Designing a minibinder against a bacterial CBS domain-containing protein

The surface covered by the binder consists of an exposed strand edge on the target, the loops at either end of it, and a neighbouring helix. The target is a bacterial CBS domain-containing protein, and the binder is a 64-residue miniprotein. All structures and binding effects described here are computed, and only experiments could confirm them.

Target sequence: MPDSIIRSVLREVEPLGADELIGTAARTVIEAGLPALPAVDADGTFAGIFGEREFMAALFPAYMGELGSAAMVRRSIDDAIERRESCRSEPIRKYLTTDHVLVTDEYSDTQLAEIFLHHRVLVVPIATAGRVHAVVTRGDFYAALVDRLDSAGGGGARDD

Starting binder: MTAEELIALGKRELKPQLSDSSVIVAARLLKPDENKPGYYRFQAVVKNKETGYTYEVFEKVKRQ

A model of the two together, with the target as the first chain:
Amino acid sequence: MPDSIIRSVLREVEPLGADELIGTAARTVIEAGLPALPAVDADGTFAGIFGEREFMAALFPAYMGELGSAAMVRRSIDDAIERRESCRSEPIRKYLTTDHVLVTDEYSDTQLAEIFLHHRVLVVPIATAGRVHAVVTRGDFYAALVDRLDSAGGGGARDD
Amino acid sequence: MTAEELIALGKRELKPQLSDSSVIVAARLLKPDENKPGYYRFQAVVKNKETGYTYEVFEKVKRQ
């Protein structure tokens, strides 16, 4: 294949297990330096996405619904956390974002650009032969596009 | 609702999220998510007619 943006920004990852505990999974996402990771079932099938948003939803399931209530006006964020302290021992499965995209086997820079333009996703998981093994992040893809644009514009400013 | 009606609804919900050059070339229902009652899940294969590339989209749609 010709030079591709995806090859330069592809991140090989170990997907999360969909039955991993929230505490472990959240730490793994932090250590990966990514906004989210793909999660898979025991057989390797794509199960969804777990990351920053999903963790917030698991930790504070009543928080967004209580923002306008009198009960929430009197509570601190530490009280909300204490009520949900046990969530770190819950599996991530029911908190996964399952509305998502998955790219399999053949892909291209223009396909990824199309996906990022039309789907509100921060990461695009990549599967090869049915196995999720990598992601492309919107941020990395964007940075690479900016670099390509700068190179094209540099031709107009000739700095031999 | 029948399986065919659920798939048609899912395609209708997905289509506004796609580019003008894209078509849904396959779709199927997925196993229900016991943690999300009132919804069904479906998977679609989306093809860009101008480039020929495809990708999969997974959607949870409210039953109606």

In the starting model, the binder's third strand runs along the target's strand edge, with binder E56 and F58 pairing backbone to backbone with target L102 and H100. Binder Y53 and Y55 lie toward the helix, where target E114 takes hydrogen bonds from binder S19, S22 and N48. Each mutant is made from, and compared with, the best design so far, called the template.

1. Y55M is predicted to be deleterious. In the template, this third-strand tyrosine packs against target V101, I115 and H119 and hydrogen bonds to H119. Methionine is hydrophobic but offers neither a flat ring nor a hydroxyl, so the site probably needs more than a greasy side chain. The mutant cannot be placed reliably on the target, and the template stays.

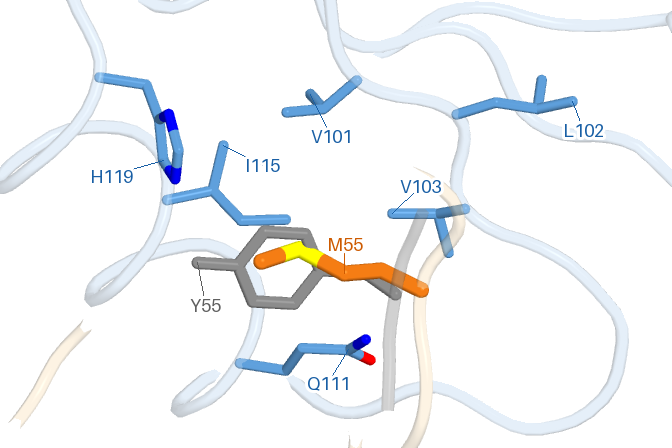
Binder Y55M near target V101, I115 and H119, with the old side chain in gray, the new one in orange and target residues in blue. These views use one predicted model apiece and draw its polar contacts as dashes; the text goes by what most predictions agree on, which may be fewer bonds.

2. With N35D, computed binding is essentially unchanged. This binder loop residue only grazes target K94, whether as asparagine or aspartate, perhaps too loosely for the new charge to count. Elsewhere, binder K60 gains a hydrogen bond to target T98, while binder V57 loses its packing on target H119. The edit is dropped.

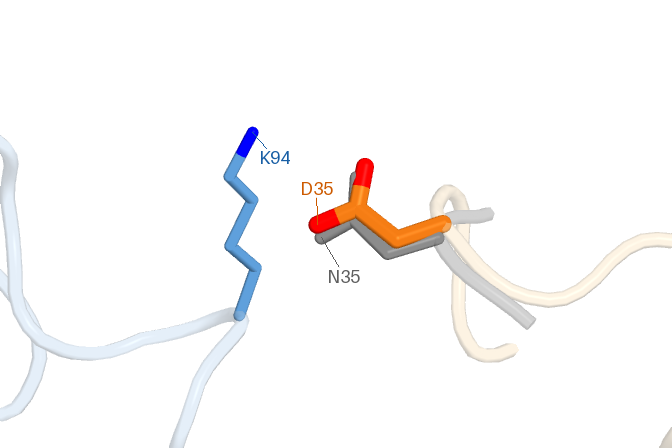
Binder N35D beside target K94.

3. Y53D sends computed binding sharply down. The tyrosine, on the binder's third strand, rests against target E106, Y107, S108 and Q111, and without it the model finds no dependable binding arrangement. Aspartate is too small to cover that patch and would bring a negative charge near E106, either of which could contribute. Y53 stays.

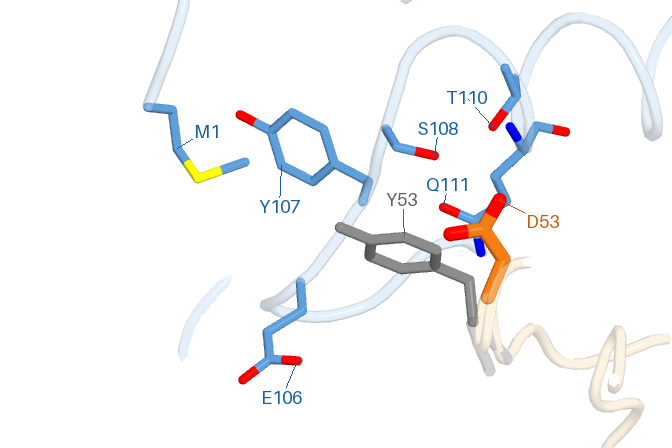
Binder Y53D, laid onto the template's pose, near target E106, Y107, S108 and Q111.

4. K60R is predicted to be beneficial. The lysine, further along the third strand, holds target D99 through a backbone hydrogen bond. Arginine keeps that bond, packs against D99 and forms a salt bridge with it. Its broad guanidinium group suits a carboxylate, which plausibly accounts for the gain. This mutant becomes the template.

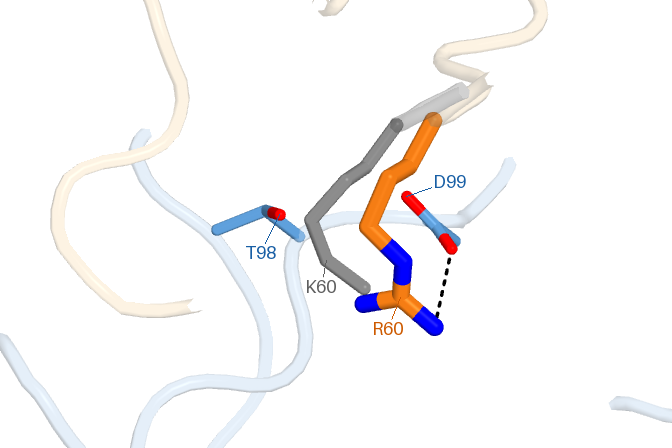
Binder K60R with target T98 and D99.

5. Computed binding goes up with E59L. Both glutamate and leucine make only glancing contact with target D99 from the third strand, but the starting model placed the two acids close together. Relief of that repulsion is the likely benefit. The edit is carried forward, even though binder R60 loses its salt bridge to D99 in this model.

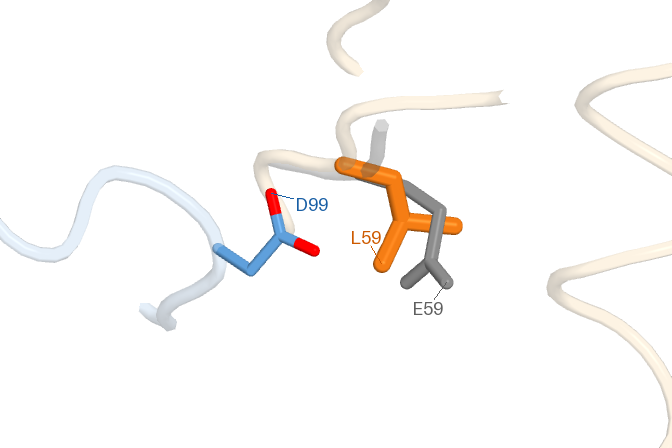
Binder E59L beside target D99.

6. L18G is predicted to be strongly deleterious. The leucine sits in a binder loop and brushes target H118 and H119, whereas glycine brushes only H118. Neighbouring binder S19 stops packing on target E114, although the R60 salt bridge returns. So little direct contact is lost that the cause may be structural: glycine could loosen the loop that presents S19. The template keeps L18.

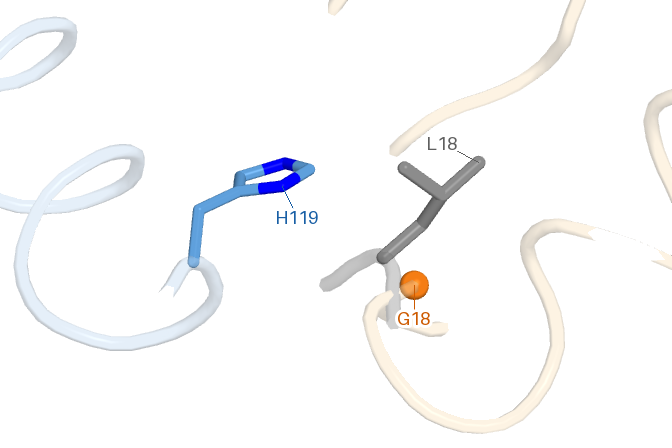
Binder L18G near target H119.

7. S19T lowers computed binding. Like serine, threonine in this loop hydrogen bonds to target E114 and packs on E114 and H118. Binder Q17 even gains packing and a hydrogen bond with target H119. The contacts do not explain the decline, though the branched side chain may fit the loop less comfortably. Serine is retained.

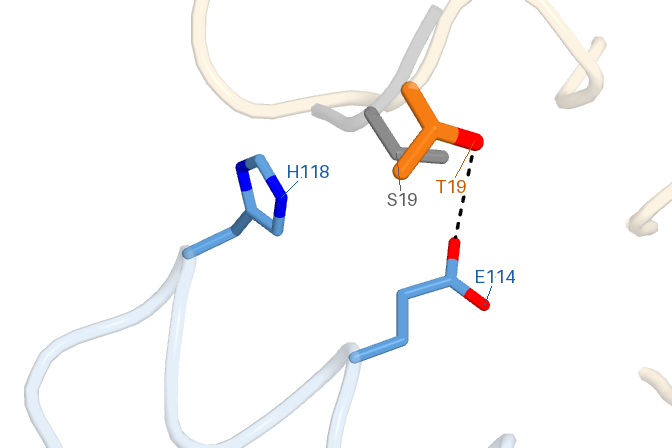
Binder S19T against target E114 and H118.

8. For V57H, computed binding falls a long way. The third-strand valine packs on target H119. Histidine reaches target V101 as well, and the R60 salt bridge reappears, but binder Y55 loses its packing on H119. The larger, more polar ring probably crowds a site that the tyrosine already uses. The mutant is set aside.

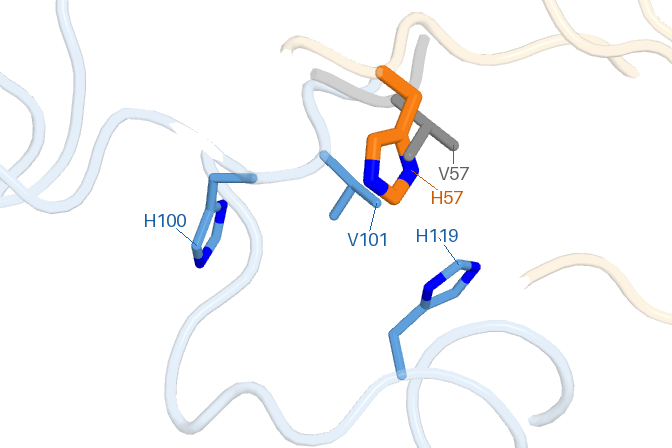
Binder V57H among target H100, V101 and H119.

9. E13K, D33A and K36H together are predicted to be beneficial. None of the original residues contacts the target steadily. Afterwards, K13 in the binder's first helix lightly touches target D99, loop residue H36 lightly touches target T98, and A33 in the same loop remains out of contact. Binder R60 also gains packing and a salt bridge with D99. A less negative binder may suit this acidic spot, but the gain cannot be assigned to any single edit. All three enter the template.

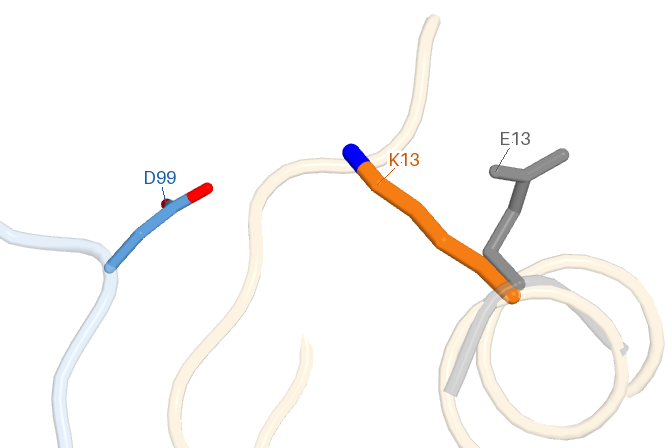
Binder E13K near target D99.

10. E34D is predicted to be neutral. The glutamate, in a binder loop, skims target R93, and the shorter aspartate packs against it. Both are acids facing an arginine, so the chemistry changes little. The template keeps E34.

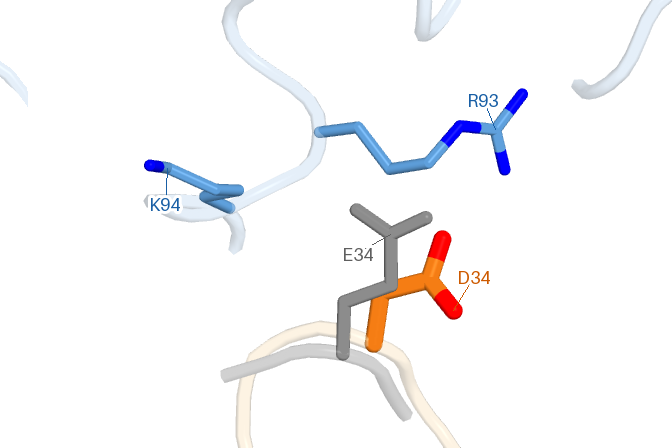
Binder E34D near target R93 and K94.

11. E34V leaves computed binding about where it was. Valine replaces the light touch on target R93 with packing on both R93 and K94, but gives up the negative charge. Since either acid and a small hydrophobic residue fare alike, this loop position appears tolerant. The edit is not adopted.

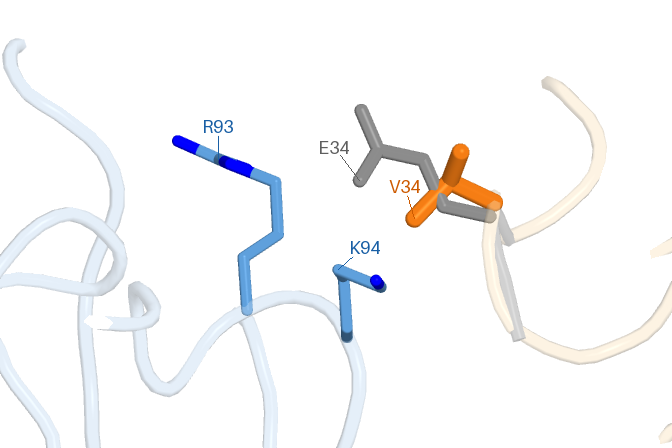
Binder E34V near target R93 and K94.

12. L59F makes no real difference to computed binding. In the current template, leucine packs on target D99. Phenylalanine only grazes it, and binder R60 loses its backbone hydrogen bond there. With both uncharged residues performing similarly, the earlier gain at this position more likely came from removing the acid than from a precise fit. L59 stays.

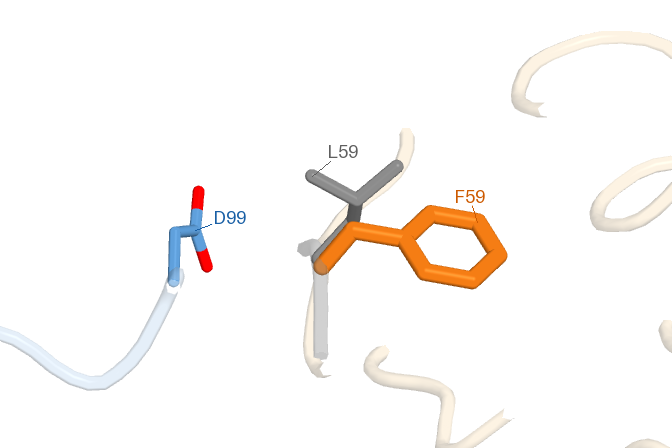
Binder L59F beside target D99.

13. Y53D, now made on the updated template, is again predicted to be strongly deleterious. Aspartate hydrogen bonds to target S108 and packs on Q111, but the tyrosine's contacts with E106 and Y107 are gone. At the other end of the strand, binder R60 loses its packing and salt bridge with target D99. A new hydrogen bond apparently cannot replace the ring's broad coverage, and the edit is rejected.

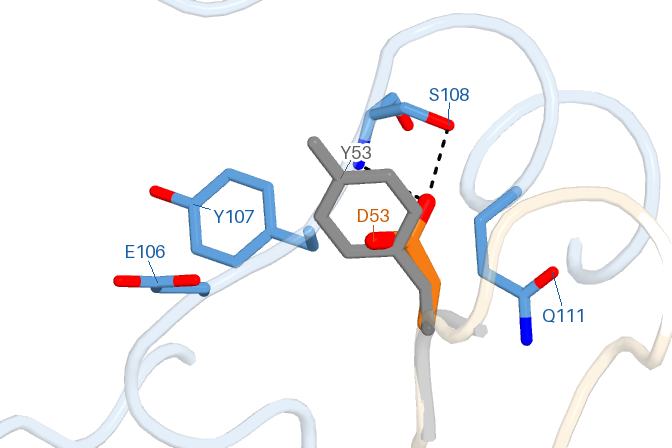
Binder Y53D with target E106, Y107, S108 and Q111.

14. V25I is neutral in the prediction. Neither side chain makes lasting contact with the target from this position on the binder's first strand. That is unsurprising for a conservative swap away from the interface, and the template is unchanged.

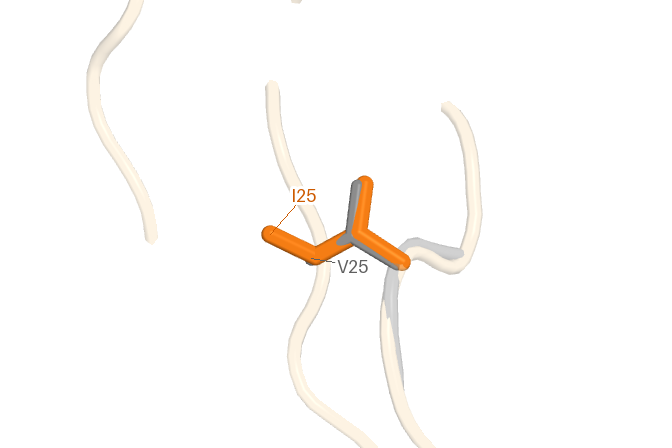
Binder V25I, with no target residue close enough to draw.

15. Computed binding drops steeply with L14E. This leucine in the binder's first helix makes only marginal contact with target H119, yet the mutant has no trustworthy pose. Direct contact hardly explains that. Leucine may help pack the helix against the binder's sheet, a job that a charged side chain would do poorly. L14 is kept.

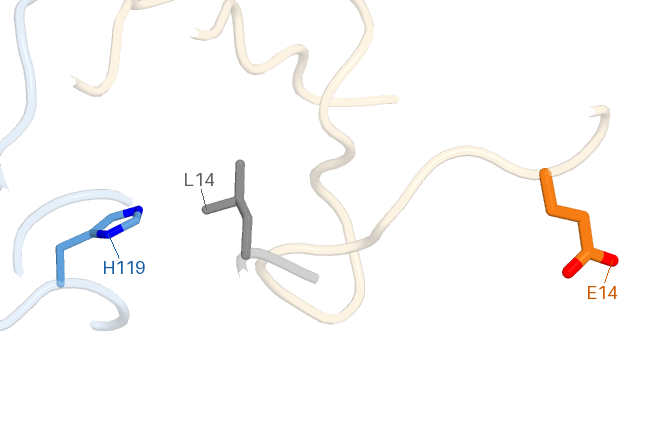
Binder L14E, laid onto the template's pose, near target H119.

16. K62P raises computed binding. The position lies late in the binder's third strand, and neither residue has steady contact with the target, so the interface offers no direct explanation. Proline might stiffen the backbone just beyond R60. This mutant becomes the template.

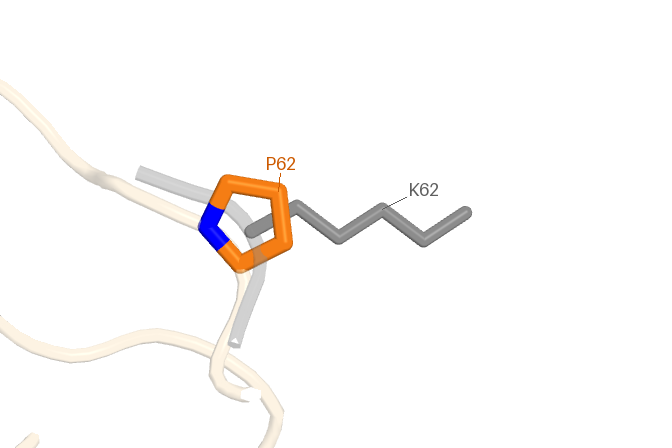
Binder K62P, with no target residue close enough to draw.

The best design overall is mutant 16, which carries E13K, D33A, K36H, E59L, K60R and K62P. Its predicted binding is far better than that of the starting design, and its interface is modelled with confidence. In that model, binder E34 also forms a salt bridge with target R93, and binder N35 packs on target K94 and hydrogen bonds to the backbone of L96.

Final binder: MTAEELIALGKRKLKPQLSDSSVIVAARLLKPAENHPGYYRFQAVVKNKETGYTYEVFLRVPRQ

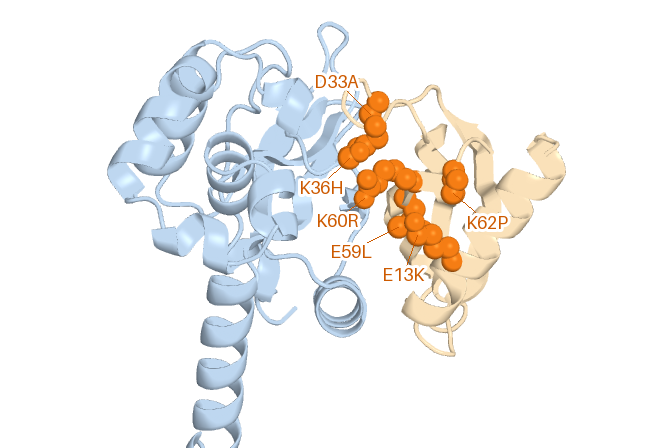
The final complex, with the target in pale blue, the binder in pale orange and side chains that differ from the start as orange spheres.

Against this target, the predictions favor a binder strand that pairs with target H100 and L102, with binder F58 packing on target F46 and L102. They favor tyrosine at binder 53 to cover target E106, Y107, S108 and Q111, and at binder 55 to meet target V101, I115 and H119, with a compact valine alongside at 57. Target E114 is held throughout the successive best designs by small polar side chains, as the starting and final models show at binder 19, 22 and 48, and serine is preferred to threonine at 19. Near target D99, the predictions favor arginine at binder 60 and an uncharged, hydrophobic residue at 59, with proline further along at 62. Binder 25, 34 and 35 tolerate the edits tried. The changes to avoid are an acid at binder 53 or 59, methionine at 55, histidine at 57, and glutamate or glycine in place of L14 and L18 respectively, two leucines that seem to matter more than their light contacts suggest.